The target is a STAS/SEC14 domain-containing protein from Rhodoferax.

Target sequence: MAYTINWERNGAYICYQDRVTFAEFMGAVLEIHADINYITTKYVIHDMLAASELDFSGLDMTAMVAHELGARFTNPGVRPAVVSSDPNMEASTRAFSDLTRLEVGFFSTVAQARAWVTAAPAQ

Starting antibody Fv, numbered sequentially along each chain: VH: EVQLVESGGGLVQPGGSLRLSCAASGFTLGSYVIHWVRQAPGKGLEWVASIFSLADRTSYADSVKGRFTISADTSKNTAYLQMNSLRAEDTAVYYCARLQIGWIGSVLFMVIDYWGQGTLVTVSS VL: DIQMTQSPSSLSASVGDRVTITCRASQSNIGNFLAWYQQKPGKAPKLLIYSASNLQSGVPSRFSGSRSGTDFTLTISSLQPEDFATYYCQQSESSFPATFGQGTKVELK

Predicted starting complex, target first:
């Protein structure tokens, strides 16, 4: 409906399109975390550039935090990145990262996200 | 029903110690940010400390760093504020509060949606 | 850090008056939100408005919030006897701490 998951050699690339609700975003996340490929996944890129509307209203952030932290027990090395032109999404991604101390990349282009997810993490 | 109940307040001498408790019911305390907020008599609200057990995060106001320790026991669904080296200016009603984090569209917001009734700490000779 | 300057510190008003309280943010580029709380003597604060203009469930419609630039406003369109209280604004950054305004006491004239 609102997303397509593309498995790549070392990661996952999710293309979101049209109206994206929280249920659809979490559906994509749950699908990735349940896949056998996730065990060896090094990155997940959430490309939201084709999304005409992002509507996460009514979301309890607690569920998203709990699931993300749980998935890190399975694969602690995954580098998540969000690609969007929405300044509000940038602010929200930074707020999530700061609240959880999880490094989540935010970029305006897919090329920038790909450069970041393949770079060595800072020490 | 979401509920927060503070306890452990009382009269204590300067330099003394006291431990406050915040018992939560109706929600899993460790899954939310819990604030301690205090209010000196006739004064406004002042943030003191926060804990987010799910993310292993704590934070403190500069006025209490090194003297106060926030902690939680998730098996008892309870947060604690250990207050050491108490001073007269620590005299206040201490509230615990739950932070609700939500969204409007793509915009994240944070508000305190539930407060306890408070517990009085008096630091006096 | 964002600082919130609340004004006035107190005001006197009669039942039926329109009351306006302002909270000013120290930064103009905030994409964040402000909440308003009501506190009656001897009681914990109660959430009235979140995200600058959204009315919390169970709060009377005479309460409203708005924003113009860095100025956030709480308005009580027709003050009722139960509205005599102290009002606080609060702006949360995405991380700790929670920042409160200094408060506005609304008293019977």
């Amino acid at each position: 409906m609102a997303y397509t998951i593309n498995w790549e050699r070392n990661g996952a690339y999710i293309c979101y399109q049209d109206r994206v609700t929280f249920a659809e975003f979490m559906g994509a996340v749950l699908e990735i975390h349940a896949d056998i490929n996730y065990i060896t996944t090094k990155y997940v890129i959430h490309d939201m550039l084709a999304a005409s509307e992002l509507d996460f209203s009514g979301l309890d952030m607690t569920a998203m935090v709990a699931h993300e932290l749980g998935a890190r027990f399975t694969n602690p090395g995954v580098r998540p990145a969000v690609v969007s032109s929405d300044p509000n999404m940038e602010a929200s991604t930074r707020a999530f990262s700061d609240l959880t101390r999880l490094e989540v990349g935010f970029f305006s282009t897919v090329a920038q996200a790909r450069a970041w997810v393949t770079a060595a993490p800072a020490q | 029903e979401v509920q927060l109940v503070e306890s452990g307040g009382g009269l204590v001498q300067p330099g003394g110690s006291l431990r406050l408790s915040c018992a939560a019911s109706g929600f899993t305390l460790g899954s939310y940010v819990i604030h301690w907020v205090r209010q000196a008599p006739g004064k406004g609200l002042e943030w003191v400390a926060s804990i987010f057990s799910l993310a292993d995060r704590t934070s403190y106001a500069d006025s209490v760093k090194g003297r106060f320790t926030i902690s939680a026991d998730t098996s008892k669904n309870t947060a604690y504020l250990q207050m050491n080296s108490l001073r007269a200016e620590d005299t206040a009603v201490y509230y615990c509060a739950r932070l609700q984090i939500g969204w409007i569209g793509s915009v994240l917001f944070m508000v305190i949606d539930y407060w306890g009734q408070g517990t009085l700490v008096t630091v006096s000779s | 850090d964002i600082q919130m300057t609340q004004s006035p510190s107190s005001l006197s008003a009669s039942v039926g008056d329109r009351v306006t309280i302002t909270c000013r943010a120290s930064q103009s580029n905030i994409g964040n939100f402000l909440a308003w709380y009501q506190q009656k003597p001897g009681k914990a604060p109660k959430l009235l408005i979140y995200s600058a203009s959204n009315l919390q469930s169970g709060v009377p419609s005479r309460f409203s919030g708005s924003r113009s630039g860095t100025d956030f406003t709480l308005t009580i369109s027709s003050l009722q006897p139960e509205d005599f209280a102290t009002y606080y604004c609060q702006q949360s950054e995405s991380s700790f701490p929670a920042t409160f305004g200094q408060g506005t006491k609304v008293e019977l004239k």

Each effect reported here is judged from a predicted interface, so structures and outcomes alike are computed, not measured.

## Variant 1

VH Ser31 hydrogen-bonds through its backbone to target Thr62, and VL Ser94 grazes target Asp98. How would you describe the predicted impact on binding of changing VH serine 31 to threonine and VL serine 94 to tryptophan?

Negligible, most likely, so the starting design remains the parent. The tryptophan lies against target Arg94, Ala95 and Asp98, but the threonine only brushes Thr62, and VH Tyr32 loses its hydrogen bond to target Asp60. Gains and losses may cancel.

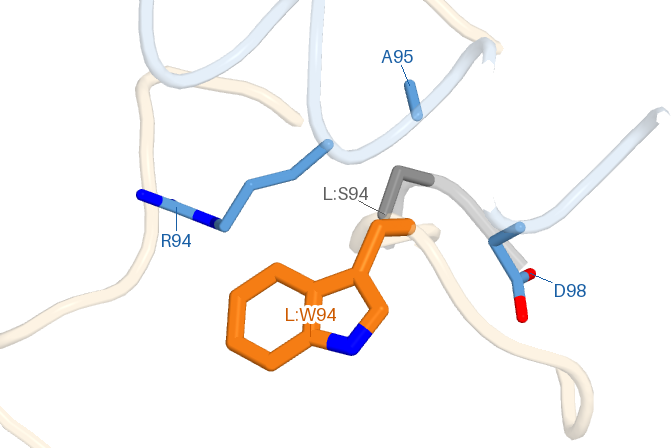
VL serine 94 (gray) to tryptophan (orange), with target Arg94, Ala95 and Asp98 in blue. Each close-up shows one of several predicted models, with close polar atoms joined by dashes; a bond that most other predictions lack is treated as absent in the text.

## Variant 2

VH Leu54 rests on a target helix at Val65, Ala66 and Leu69. Should VH leucine 54 to tryptophan be considered a downgrade from the parent?

Yes, a large predicted downgrade. Tryptophan retains only Leu69, and VH Tyr32, Phe52 and Leu108 lose target Asp60, Val65 and Met61, respectively. The ring is probably too bulky here and shifts the binder.

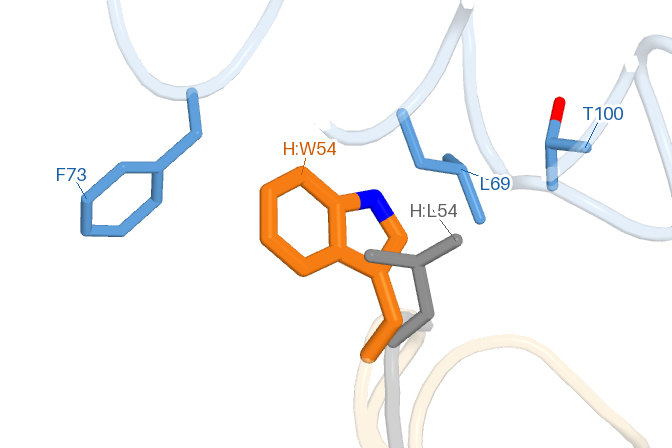
VH leucine 54 to tryptophan near target Leu69, Phe73 and Thr100, with the parent overlaid on the new pose.

## Variant 3

VH Ser31 bonds to target Thr62, while VH Trp103 in CDR-H3 nestles among target Phe56, Leu59, Met61 and Ser92. What happens to binding strength on changing VH serine 31 to tyrosine and VH tryptophan 103 to proline?

Predicted strength falls sharply, and the binder cannot be placed reliably. Proline removes a broad aromatic surface and constrains the loop, a plausible cause, though neither replacement is tested alone.

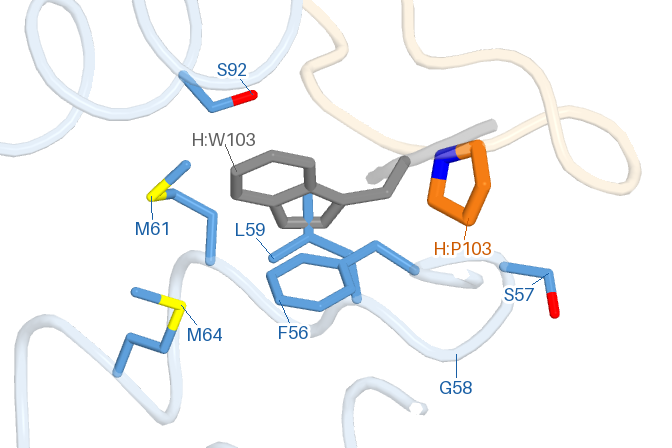
VH tryptophan 103 to proline, with target Phe56, Leu59, Met61 and Ser92.

## Variant 4

VH Arg57 in CDR-H2 hydrogen-bonds to the backbone of target Asp98 and Leu99 and lies against target Arg101. Is VH arginine 57 to isoleucine predicted to improve on the parent?

Yes, an improvement, and it becomes the parent. Isoleucine meets Leu99 and Arg101, while VH Trp103 gains packing with target Asn88 and Met89 and a hydrogen bond to Ser92. Relief of repulsion between the arginines probably helps outweigh the losses, which include the old side chain's hydrogen bonds and a backbone bond between VH Ile101 and target Met61.

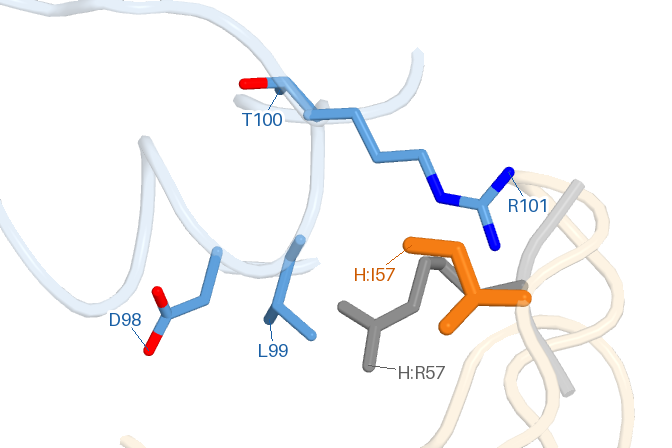
VH arginine 57 to isoleucine, with target Asp98, Leu99, Thr100 and Arg101.

## Variant 5

VH Phe52 in CDR-H2 spans target Val65 and Leu99. How would you describe the predicted impact of VH phenylalanine 52 to leucine on binding?

Strongly negative, most likely. Leucine reaches Leu99 but not Val65, and VH Ser106 loses its hydrogen bond to the backbone of target Leu54. Bridging these helices appears to take the ring's reach as well as its hydrophobicity.

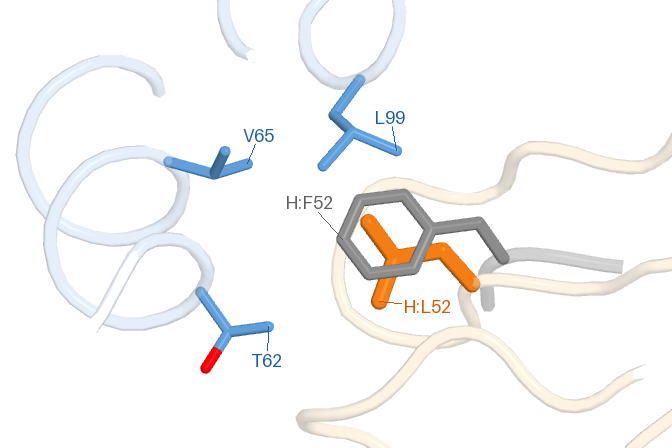
VH phenylalanine 52 to leucine, with target Thr62, Val65 and Leu99.

## Variant 6

VL Phe33 in CDR-L1 sits against target Ala91. Should VL phenylalanine 33 to leucine be considered a downgrade?

No, a predicted upgrade, and it is carried forward. Leucine only skims Ala91, and VH Leu108 loses its packing with target Ser92, so the contacts do not explain the gain.

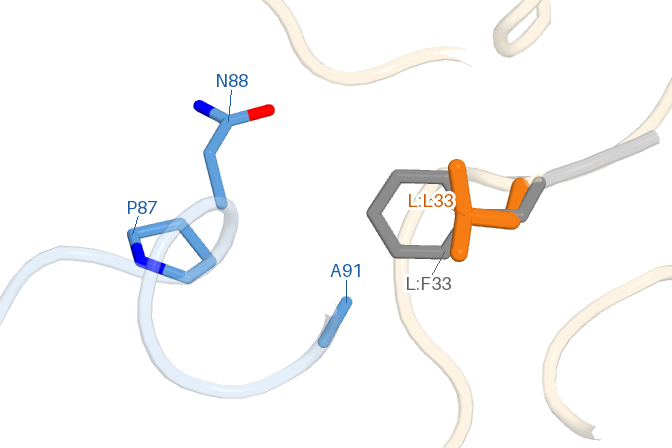
VL phenylalanine 33 to leucine, with target Pro87, Asn88 and Ala91.

## Variant 7

The backbone of VH Gly105 hydrogen-bonds to Ser57 in a target loop. What does VH glycine 105 to leucine do to binding strength?

Predicted strength decreases. The hydrogen bond survives, but the added side chain finds no new contact. Glycine may let CDR-H3 adopt a shape that is less comfortable for leucine.

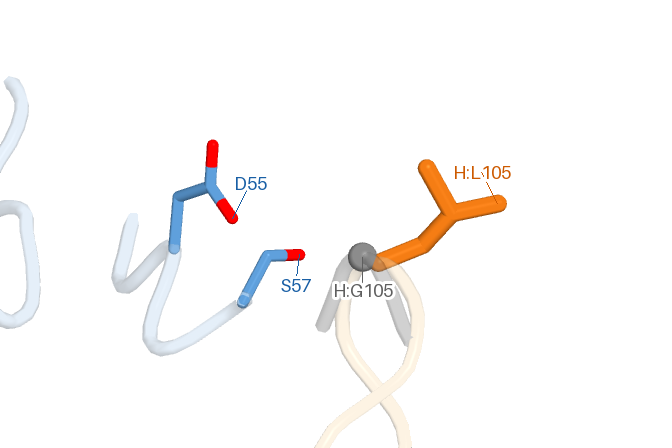
VH glycine 105 to leucine, with target Asp55 and Ser57.

## Variant 8

VH Phe52 bridges target Val65 and Leu99, and VH Gly102 just reaches target Leu59. Is changing both VH phenylalanine 52 and VH glycine 102 to leucine predicted to be an improvement?

No, a large step backward. VH Leu52 merely brushes Leu99, VH Leu102 finds no lasting partner, and contacts around VH Ile57 and Trp103 rearrange. Losing the ring could suffice, as in variant 5, leaving the effect at position 102 uncertain.

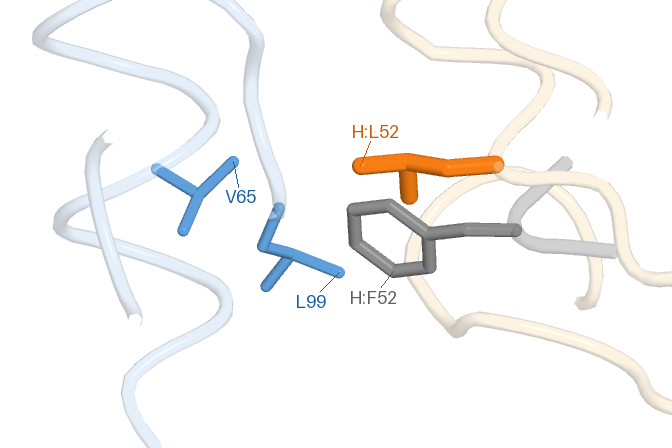
VH phenylalanine 52 to leucine, with target Val65 and Leu99.

## Variant 9

VH Ile57 touches target Leu99 and Arg101. How would you describe the expected impact of VH isoleucine 57 to valine on binding?

Negligible, most likely, so isoleucine stays. Valine keeps Arg101 and gives up Leu99, while VL Ser95 and Phe96 gain packing with target Asp98. Either uncharged side chain would avoid the repulsion suspected for arginine.

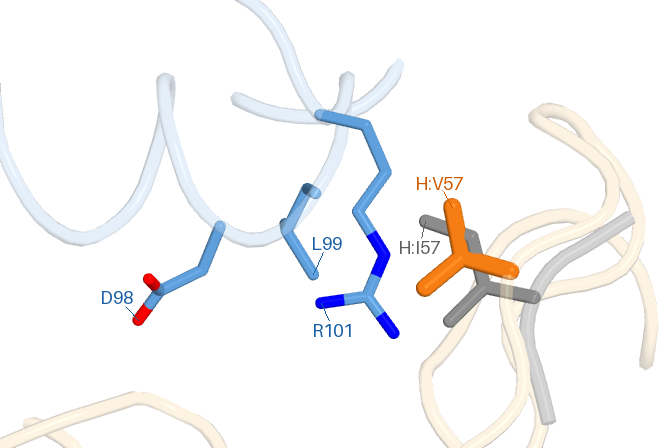
VH isoleucine 57 to valine, with target Asp98, Leu99 and Arg101.

## Variant 10

VH Phe52 covers target Val65 and Leu99, and VL Ser94 lightly touches target Asp98. Should VH phenylalanine 52 to glutamate with VL serine 94 to aspartate be considered a downgrade?

Yes, a severe predicted downgrade, with no dependable placement of the binder. Burying a charge against hydrophobic residues is generally costly, and aspartate may repel Asp98, but their contributions cannot be separated.

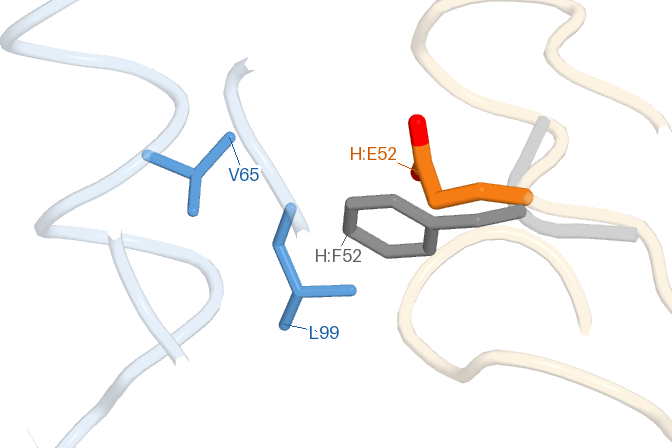
VH phenylalanine 52 to glutamate near target Val65 and Leu99, with the variant overlaid on the parent's pose.

## Variant 11

VH Leu108 contacts target Asn88 and Ala91, its backbone bonding to Asn88, while VL Leu33 grazes Ala91. How does binding strength respond to VH leucine 108 to phenylalanine with VL leucine 33 to glutamate?

Predicted strength increases, and both replacements enter the parent. Phenylalanine keeps the old contacts and adds target Ser92, while glutamate settles against Ala91. Elsewhere, VH Gly105 gains a backbone bond with target Phe56 and VL Phe96 reaches target Leu99, though VH Met110 leaves target Ala95. A closer fit along the helix may be responsible, but neither replacement can be credited alone.

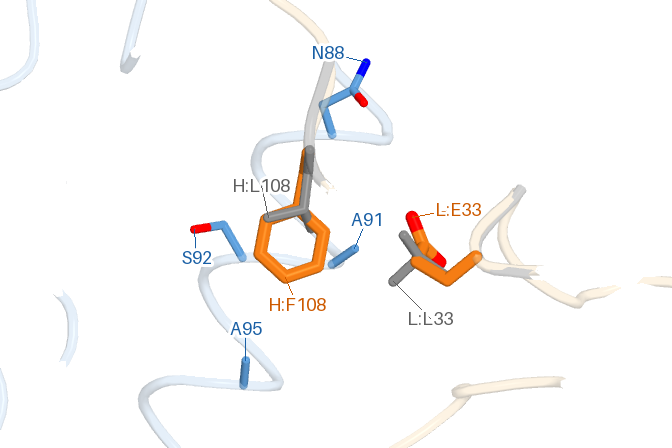
VH leucine 108 to phenylalanine and VL leucine 33 to glutamate, with target Asn88, Ala91, Ser92 and Ala95.

## Variant 12

VH Ile57 meets target Leu99 and Arg101, and VH Val107 skims target Asn88. Is VH isoleucine 57 to valine with VH valine 107 to arginine predicted to improve on the parent?

No, roughly equal, and the parent stands. Valine again keeps only Arg101, and arginine remains at the fringe of Asn88. Added packing of VH Phe108 with target Leu59 and Ala95 may offset hydrogen bonds lost by VH Trp103, Gly105 and Ser106.

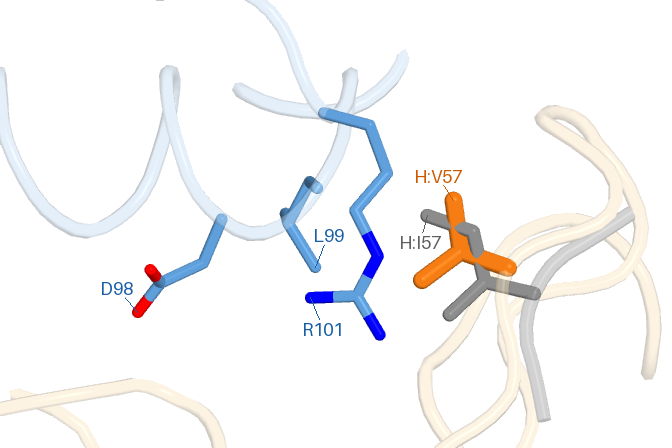
VH isoleucine 57 to valine, with target Asp98, Leu99 and Arg101.

## Variant 13

VH Ser31 in CDR-H1 rests against target Thr62 and bonds to it through the backbone. What does VH serine 31 to tryptophan do to binding strength?

Predicted strength is essentially unaffected, so serine stays. Both interactions persist, although VL Phe96 loses target Leu99. A backbone bond probably depends little on side-chain size here.

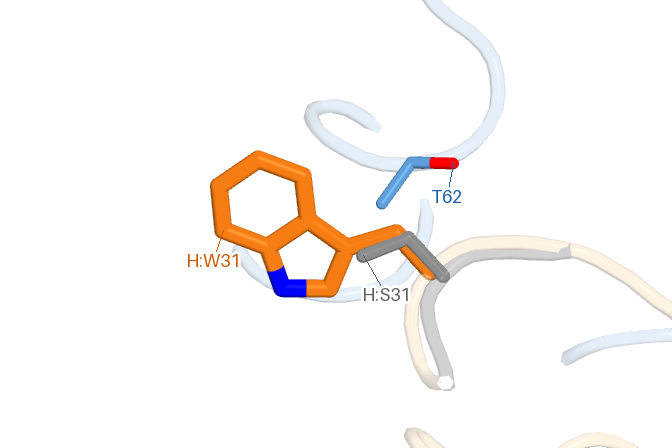
VH serine 31 to tryptophan, with target Thr62.

## Variant 14

VH Leu54 now lies on target Thr62, Val65 and Ala66. How would you describe the predicted impact of VH leucine 54 to threonine on binding?

Negligible, most likely, and leucine is retained. Threonine touches only Thr62. Taken with variant 2, this suggests that the position tolerates reduced packing better than added bulk.

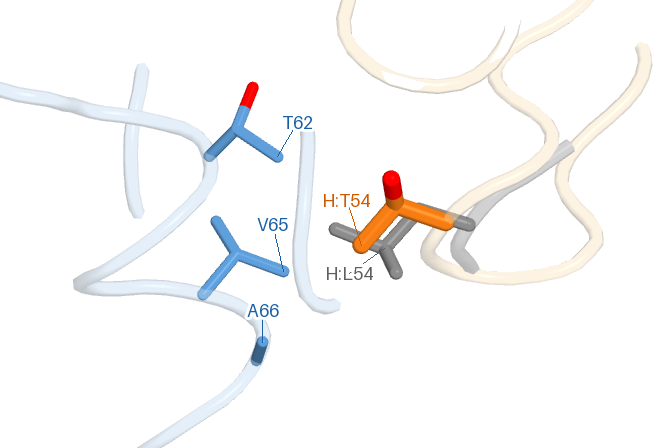
VH leucine 54 to threonine, with target Thr62, Val65 and Ala66.

## Variant 15

VH Ile101 touches target Ala95, and VL Glu93 forms a salt bridge with target Arg94. Should VH isoleucine 101 to leucine with VL glutamate 93 to leucine be considered a downgrade?

No, the prediction is essentially a lateral move, and neither is kept. VH Leu101 contacts target Met61 instead, VL Leu93 lies against Arg94, and VH Gly105 loses its bond with target Phe56. The salt bridge seems dispensable, perhaps because new packing compensates.

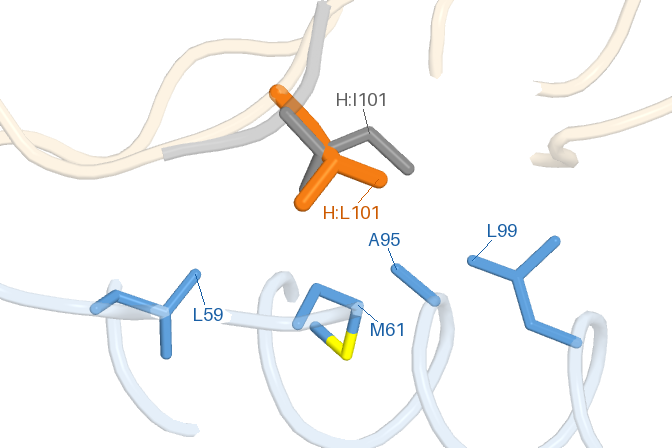
VH isoleucine 101 to leucine, with target Leu59, Met61, Ala95 and Leu99.

## Variant 16

VH Ser31 engages target Thr62, and VL Glu93 pairs with target Arg94. Is VH serine 31 to valine with VL glutamate 93 to aspartate predicted to be an improvement?

No, roughly equal, leaving the parent unchanged. Valine preserves the Thr62 interactions, and aspartate keeps the salt bridge while adding a backbone hydrogen bond to Arg94. Each apparently does much the same job as its predecessor.

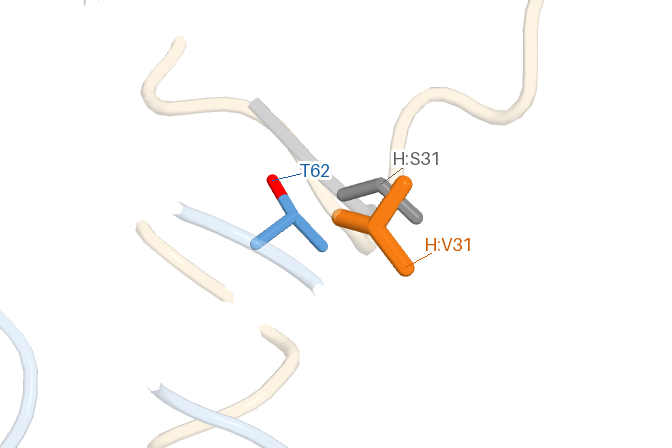
VH serine 31 to valine, with target Thr62.

## Variant 17

VH Phe52 spans target Val65 and Leu99, while the backbone of VH Gly105 bonds to target Phe56 and Ser57. How would you describe the expected impact on binding of VH phenylalanine 52 to isoleucine with VH glycine 105 to leucine?

Strongly negative, most likely. Isoleucine meets target Thr62 and Leu99 but misses Val65, VH Leu105 holds no stable contact, and VH Leu54 slips off Thr62 and Val65. Variants 5 and 7 suggest that both replacements could contribute.

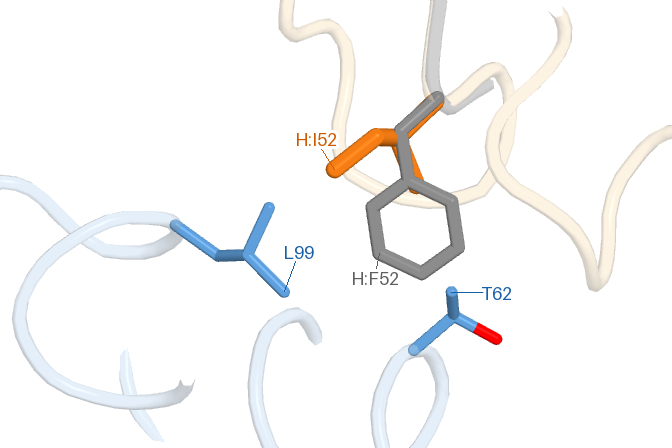
VH phenylalanine 52 to isoleucine near target Thr62 and Leu99, with the parent overlaid on the new pose.

## What the predictions favor

The best design is variant 11, predicted to be far better than the start. It carries VH arginine 57 to isoleucine, VH leucine 108 to phenylalanine and VL phenylalanine 33 to glutamate, reached by way of leucine.

Final sequence: VH: EVQLVESGGGLVQPGGSLRLSCAASGFTLGSYVIHWVRQAPGKGLEWVASIFSLADITSYADSVKGRFTISADTSKNTAYLQMNSLRAEDTAVYYCARLQIGWIGSVFFMVIDYWGQGTLVTVSS VL: DIQMTQSPSSLSASVGDRVTITCRASQSNIGNELAWYQQKPGKAPKLLIYSASNLQSGVPSRFSGSRSGTDFTLTISSLQPEDFATYYCQQSESSFPATFGQGTKVELK

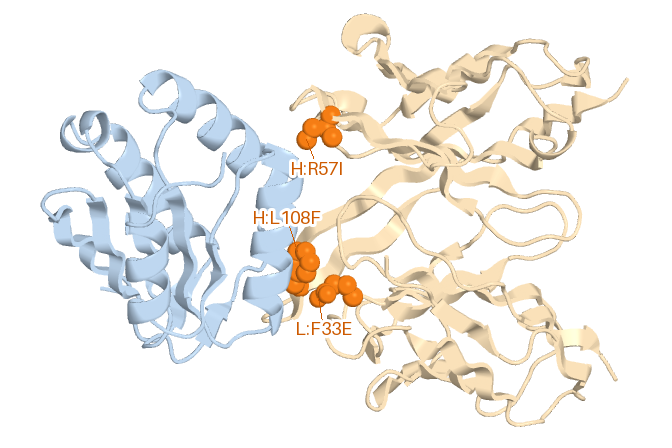
The final complex, with the target pale blue, the binder pale orange and side chains that differ from the start as orange spheres.

The modelled interface rests mainly on CDR-H2 and CDR-H3. In CDR-H2, the predictions favor phenylalanine at VH 52 to bridge target Val65 and Leu99, a modest side chain at VH 54, and uncharged isoleucine or valine at VH 57 beside target Arg101.

In CDR-H3, they favor keeping VH Trp103 among target Phe56, Leu59, Asn88, Met89 and Ser92, with VH Gly105 and Ser106 hydrogen-bonding to the target's loop and strand. VH Phe108 and VL Glu33 are favored as a pair near target Ala91. VH 31 and VL 93 appear permissive.

The predictions argue against aliphatic or acidic residues at VH 52, tryptophan at VH 54, positive charge at VH 57, leucine at VH 105 and, less certainly, proline at VH 103.